# Mutations in a minibinder against the flavin reductase RutF

The target is RutF, a flavin reductase (DIM6/NTAB) family NADH-FMN oxidoreductase from Hyphomicrobiales: MSERRLHHADSGAFRSAMRTLSSGVAIVACGDETRRTGCTVTALASLSLTPPTLIVSLSRSSATLAAIREAGAFSVNLLSARHEELAQRFSGRGGVHGARRFDGADWTTLATGAPVLADAIAAFDCLVEEAIERHSHAIVLGAVVSLREGAEEPALAHWRGAFSAFR

The starting design is an 82-residue minibinder: ATEAELEAFVKKHAGNILRMAKDVVRNAPPGEKTYKKQQNLYKILVKYFPANGMDATDEELRMVAYNAIKRGEKEVAEEAAQ

Here is the predicted structure of the unmutated complex.
């Protein structure tokens, strides 16, 4: 009988197709005031309301993932359209790394001590429930133990490789 | 349960909670990450609190585990120091 083989789709084609997915933009942050780090993400979703749980996908090579695994806590900070420059910095624009990424914005804390962006349109303070490594990434489940809602503002969006605003 | 009742329970049971946290830390495989230790203690507390008459939310149990593991890791490390 014929031999059946399945292959993953072409990675370039997959990347190209995924650019058509419109996404909100967040910053995941972790650590204390002396060793904090963070990164911009679009791979964020609500998992459960009862109990409140979210997921984020982070690269296994990420300093942010490493810090989250060691601390067991992190924040997810939903960005407004006015945070575009901050989102670019936390994506690596200008070669800025680690704690320097936090400069020029106001950061506070809620329950876990993770850095929380004071003017985020919403912020979630999380304890790590699980971190599942798959291929190049980890899926991190965050138990939301505190949250804060900010002012109503147009959300920062990401679509086709560019930042925009949801109106 | 009220926040005050939870606080009183945690204070009353602080010794047991810390002992359980230190046991989790000591029994962890070499190189195990802190969040895994927190998760393991949380699973113990999910049973311990109701067994002792305390009704706590999932979020409250996770915070108790988080704080207890932080202290337990510090104390176990101090005990092992040369």
């Amino acid at each position: 009988m014929s031999e059946r083989r399945l292959h993953h789709a072409d990675s370039g084609a997959f990347r190209s197709a995924m650019r058509t997915l419109s996404s909100g933009v967040a910053i995941v942050a972790c650590g204390d005031e002396t060793r904090r780090t963070g990164c911009t993400v679009t791979a964020l979703a609500s998992l459960s309301l009862t109990p409140p749980t979210l997921i984020v996908s982070l690269s296994r090579s990420s300093a942010t993932l490493a810090a989250i695994r060691e601390a067991g806590a992190f924040s997810v900070n939903l960005l407004s359209a006015r945070h575009e420059e901050l989102a670019q910095r936390f994506s690596g624009r200008g070669g800025v790394h680690g704690a320097r990424r936090f400069d020029g914005a106001d950061w506070t804390t809620l329950a876990t001590g993770a850095p929380v962006l004071a003017d985020a349109i919403a912020a979630f303070d999380c304890l790590v429930e699980e971190a599942i490594e798959r291929h190049s990434h980890a899926i991190v489940l965050g138990a939301v133990v505190s949250l804060r809602e900010g002012a109503e503002e147009p959300a920062l969006a990401h679509w086709r490789g560019a930042f925009s605003a949801f109106r | 349960a009220t926040e005050a009742e939870l606080e009183a329970f945690v204070k009353k049971h602080a010794g047991n909670i810390l002992r359980m946290a230190k046991d989790v830390v000591r029994n962890a495989p070499p190189g195990e990450k802190t969040y895994k230790k927190q998760q393991n203690l949380y699973k113990i507390l999910v049973k311990y609190f109701p067994a002792n008459g305390m009704d706590a939310t999932d979020e409250e149990l996770r915070m108790v585990a988080y704080n207890a593991i932080k202290r337990g890791e510090k104390e176990v490390a101090e005990e092992a120091a040369q």

The site spans a target helix (Arg69 to Ala71), strand residues (Ala73, Leu127 to Ala131, Ala143, Val145) and loop residues (Gly72, Ala111, Thr112). It mixes nonpolar surface with the acidic Glu70, Glu129 and Glu130. The binder meets it with helix 2, the preceding loop and helix 3. All structures and binding outcomes here are computed, and none is measured.

Round 1. The sequence containing Q38W is predicted to bind more loosely than the start. Gln38, in binder helix 2, hydrogen bonds to the backbone of target Ala71. The variant cannot be placed reliably, so a poor fit of the indole ring is only an inference.

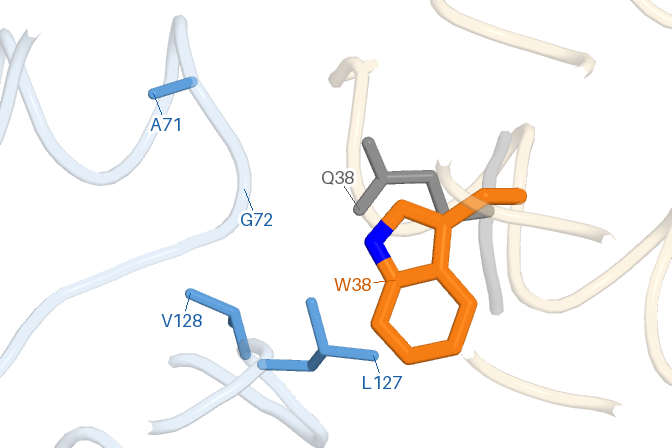
Q38W, with the old side chain gray, the new one orange, and target Ala71, Gly72, Leu127 and Val128 blue. Dashes in these pictures mark polar contacts in a single prediction; the text goes by what most predictions agree on, which may be fewer bonds.

Round 2. K33P raises predicted binding and is carried forward. This binder loop position loses its salt bridge to target Glu70 but still rests against Arg69, and binder Thr34 gains a backbone hydrogen bond to that arginine. Proline may stiffen the entry to helix 2 in a useful shape.

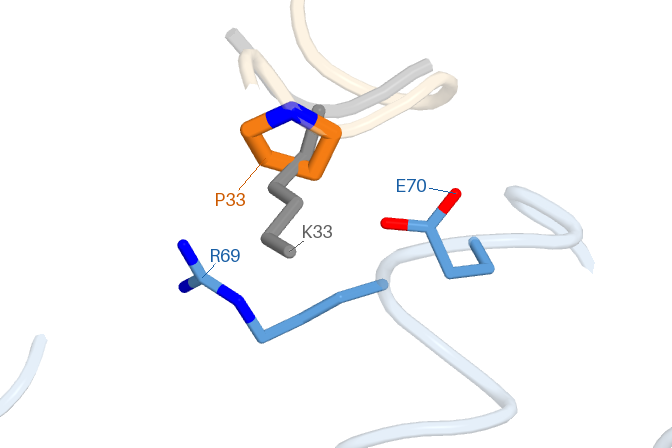
K33P beside target Arg69 and Glu70.

Round 3. With K36Y in place, modelled engagement is far worse than with the running best. Lys36, in binder helix 2, forms a salt bridge with target Glu130, which neutral tyrosine cannot supply. The variant's pose is uncertain, leaving the size of the drop unexplained.

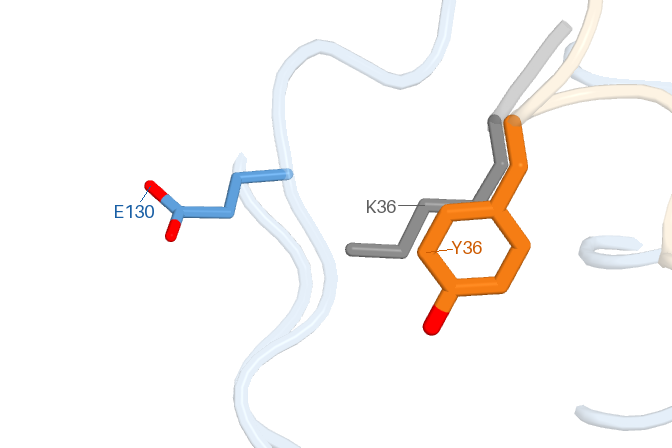
K36Y beside target Glu130.

Round 4. The call for E59A is a large rise in predicted binding, and the mutation is kept. In binder helix 3, both glutamate and alanine contact target Val145. Binder Arg62 gains packing against target Ala143, while binder Met63 leaves Val145. A small, neutral residue may let the helix settle better against this acidic site.

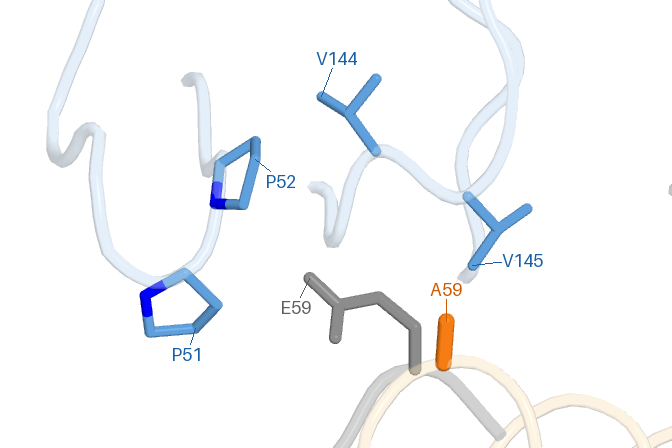
E59A near target Pro51, Pro52, Val144 and Val145.

Round 5. The sequence containing Y35H is expected to bind more loosely. Tyr35, in binder helix 2, lies against target Arg69, Val128, Glu130 and Ala131 and hydrogen bonds to the Ala131 backbone. Histidine retains only Arg69 and Val128, suggesting that its ring is too short, and the salt bridge from binder Lys36 also disappears.

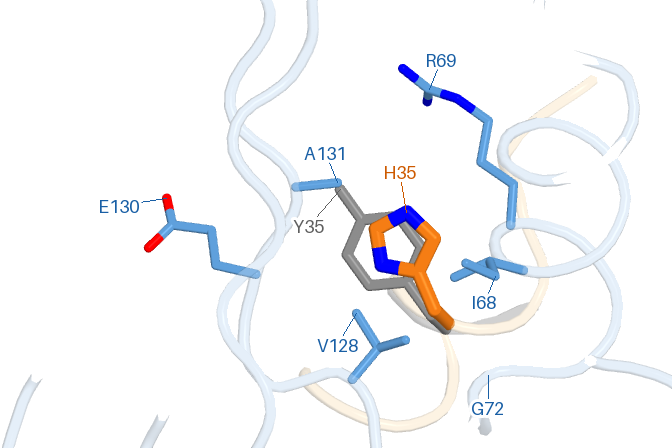
Y35H among target Arg69, Val128, Glu130 and Ala131.

Round 6. R62F sends predicted binding far below the running best. Arg62, in binder helix 3, pairs with target Glu129 and touches Ala143. Phenylalanine preserves the Ala143 contact but has no charge, which points to the salt bridge as the important loss.

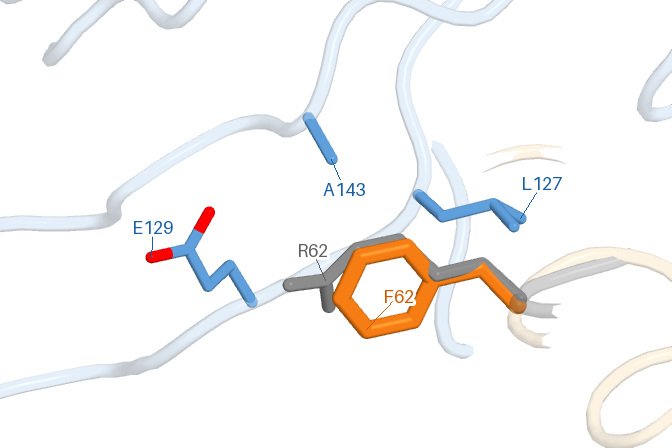
R62F beside target Leu127, Glu129 and Ala143.

Round 7. With Q38F in place, the target is predicted to be engaged far worse. A phenyl ring cannot replace the hydrogen bond from binder Gln38 to target Ala71. No dependable pose emerges, so the new contacts are unknown.

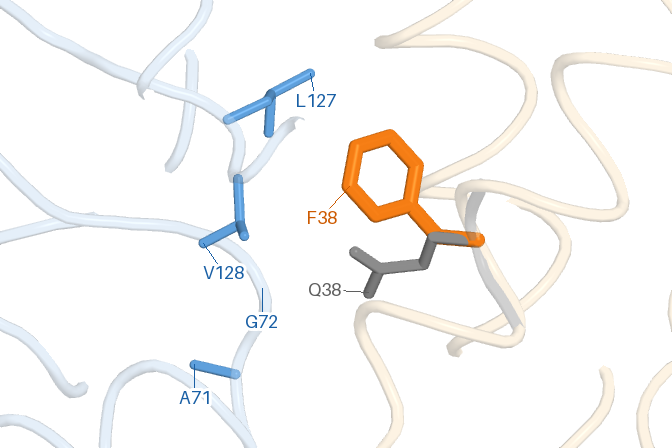
Q38F laid onto the earlier design's pose, near target Ala71, Gly72, Leu127 and Val128.

Round 8. For K36N, computed binding is down. The salt bridge from binder Lys36 to target Glu130 is lost, and asparagine finds no lasting contact. Together with the tyrosine result, this suggests that a long, positive side chain suits the acidic surroundings.

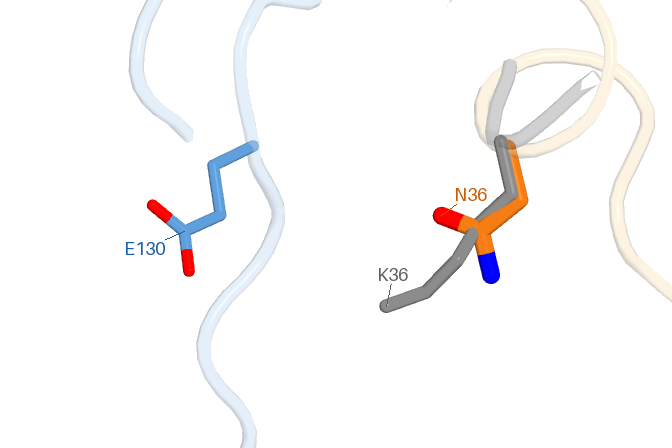
K36N beside target Glu130.

Round 9. The sequence containing Q39V is predicted to bind more tightly and becomes the running best. Gln39, in binder helix 2, hydrogen bonds to the target in the starting design but by now only grazes target Val128 and Glu129, as does valine. Binder Lys36 loses its salt bridge, so that pairing appears dispensable here. The contacts do not explain the gain.

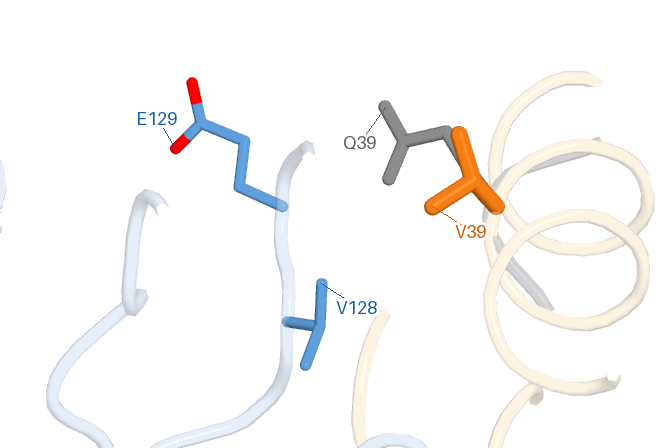
Q39V beside target Val128 and Glu129.

Round 10. Y35F leaves predicted binding about level with the running best, and binder Tyr35 stays. Phenylalanine covers the same target residues and gives up only the hydrogen bond to the Ala131 backbone. The ring therefore seems to matter more than the hydroxyl.

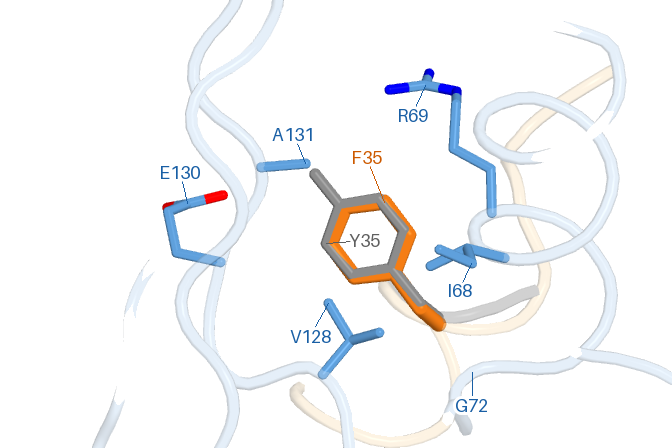
Y35F among target Arg69, Val128, Glu130 and Ala131.

Round 11. With Y35V in place, modelled engagement is far worse. Valine keeps the backbone hydrogen bond to target Arg69 and touches Arg69, Gly72 and Val128, but no longer reaches Glu130 or Ala131. Alongside histidine and phenylalanine, it suggests that spanning this patch takes a six-membered aromatic ring.

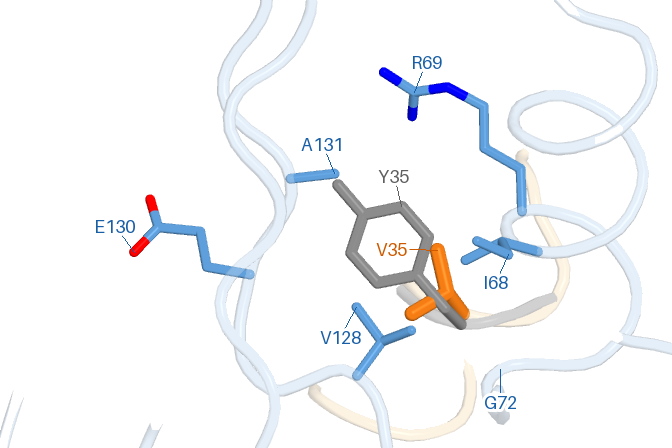
Y35V among target Arg69, Gly72, Val128, Glu130 and Ala131.

Round 12. The prediction for T34Y is roughly flat binding, and the mutation is not kept. Early in binder helix 2, tyrosine gives up threonine's hydrogen bonds to target Glu70 but lies against both Glu70 and Ala71. Binder Gln38 shifts its hydrogen bond to target Gly72, and binder Met63 regains target Val145. These gains and losses may cancel.

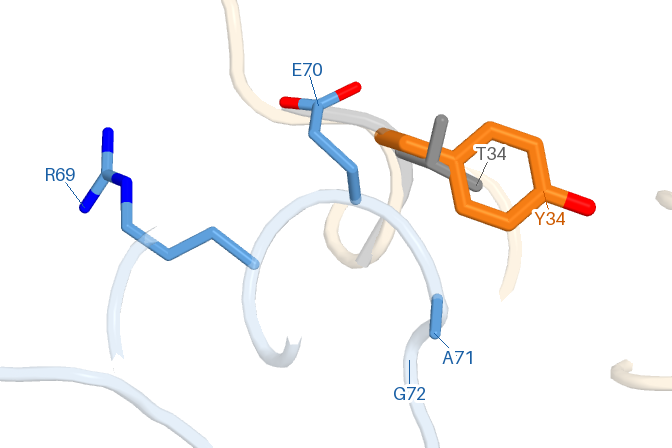
T34Y beside target Arg69, Glu70, Ala71 and Gly72.

Round 13. The sequence containing Q38F, now in the Val39 background, is predicted to bind far more loosely. This time the ring has a defined place against target Gly72, Leu127 and Val128, without the Ala71 hydrogen bond. Binder Tyr35 loses target Ala131 and binder Met63 loses target Leu127, suggesting that the added bulk displaces its neighbors.

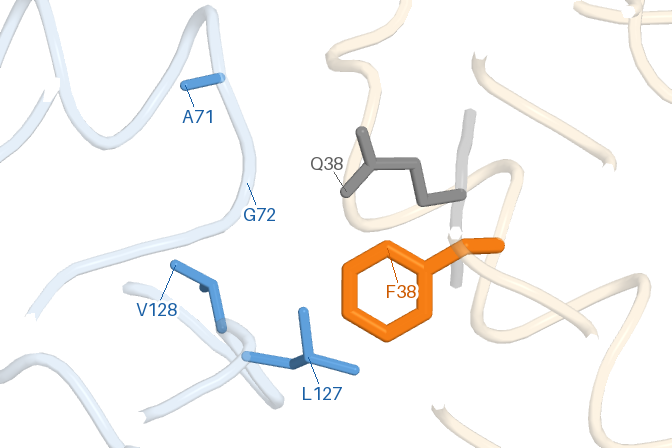
Q38F among target Ala71, Gly72, Leu127 and Val128.

Round 14. Y66F+E73K, both in binder helix 3, lifts predicted binding above the running best, and the pair is carried forward. Phe66 retains tyrosine's packing with target Ala73, Thr112 and Leu127 but drops the hydrogen bond to the Thr112 backbone. Binder Glu73 has no stable contact, whereas Lys73 just reaches target Glu70 and may improve the charge match. Neither mutation can be credited separately.

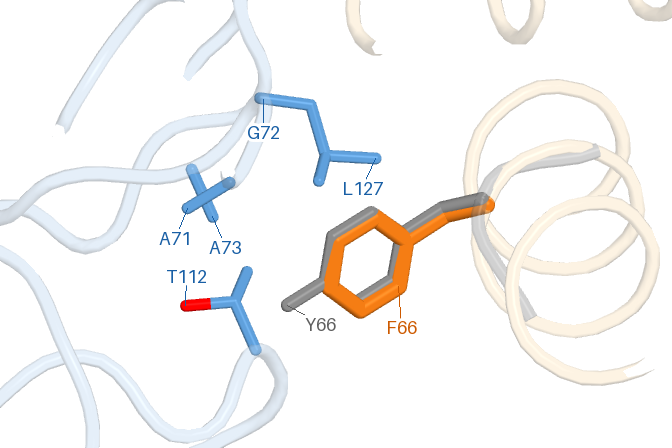
Y66F beside target Ala73, Thr112 and Leu127.

Round 15. With M63L in place, the target is predicted to be engaged about as well as by the running best, which keeps Met63. In binder helix 3, methionine touches target Ala111 and Leu127, and leucine touches only Leu127. The Ala111 contact apparently adds little.

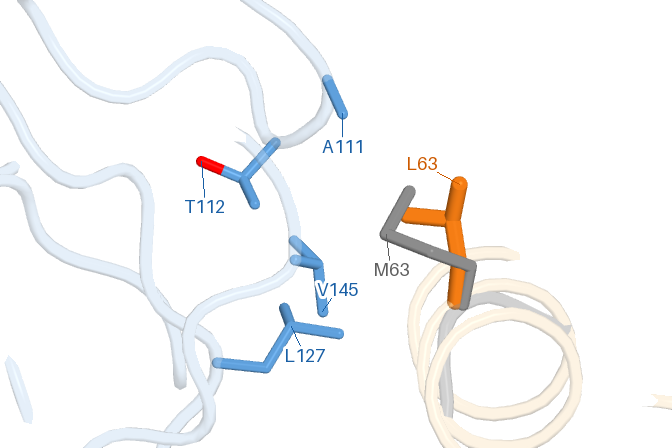
M63L near target Ala111, Thr112, Leu127 and Val145.

Round 16. For A59L, predicted binding is down. Leucine contacts target Val145 as alanine does, but binder Arg62 moves its packing from target Ala143 to Glu129. Since glutamate also fares worse than alanine, small size probably matters here, whatever the charge.

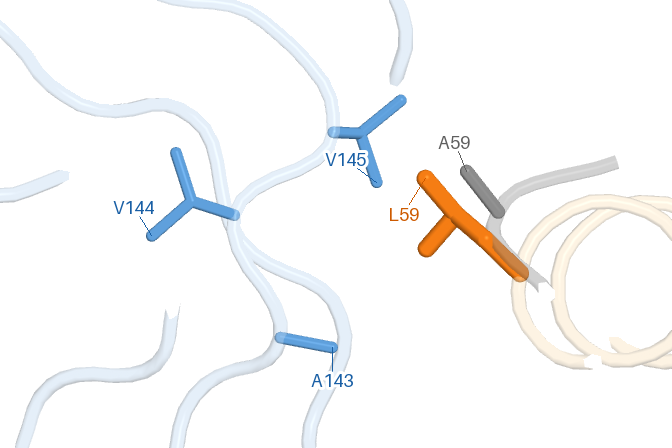
A59L beside target Ala143, Val144 and Val145.

Round 17. The sequence containing R62S is expected to bind far more loosely. Serine loses both the salt bridge to target Glu129 and the Ala143 contact, and only brushes Leu127. Binder Gln38 loses its hydrogen bond to target Ala71, and binder Ala59 parts from target Val145. As with phenylalanine, the result suggests that arginine's charged tip anchors the interface.

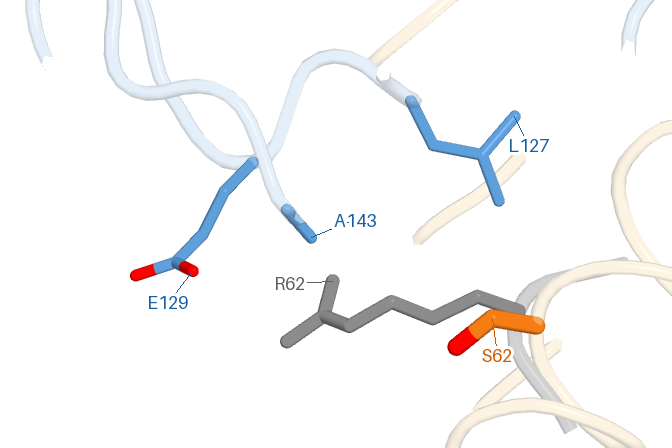
R62S beside target Leu127, Glu129 and Ala143.

The overall best design is that of round 14, carrying K33P+Q39V+E59A+Y66F+E73K. Its predicted binding is far better than that of the start, and its interface is modelled with confidence.

Final sequence: ATEAELEAFVKKHAGNILRMAKDVVRNAPPGEPTYKKQVNLYKILVKYFPANGMDATDAELRMVAFNAIKRGKKEVAEEAAQ

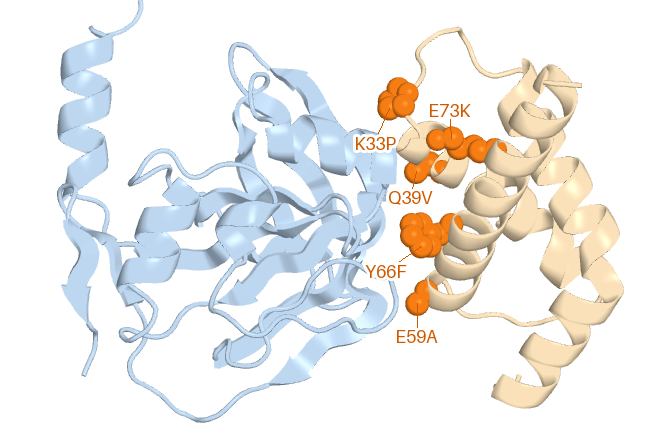
The final complex, with the target pale blue, the binder pale orange and the side chains that differ from the start as orange spheres.

Against this target, the predictions favor an interface carried by three binder positions: tyrosine or phenylalanine at 35 to span target Arg69, Val128, Glu130 and Ala131, glutamine at 38 to hydrogen bond to the target backbone, and arginine at 62 to pair with target Glu129. Around these, they favor proline at binder position 33, lysine at 36, valine at 39 and a small alanine at 59, with Phe66 and Lys73 supported only as a pair. Position 34 accepts threonine or tyrosine, and position 63 accepts methionine or leucine against target Leu127.

The predictions disfavor aromatic bulk at binder position 38, histidine or valine at 35, tyrosine or asparagine at 36, and larger side chains at 59. Replacing Arg62 with a neutral residue, whether large or small, carries a heavy predicted cost.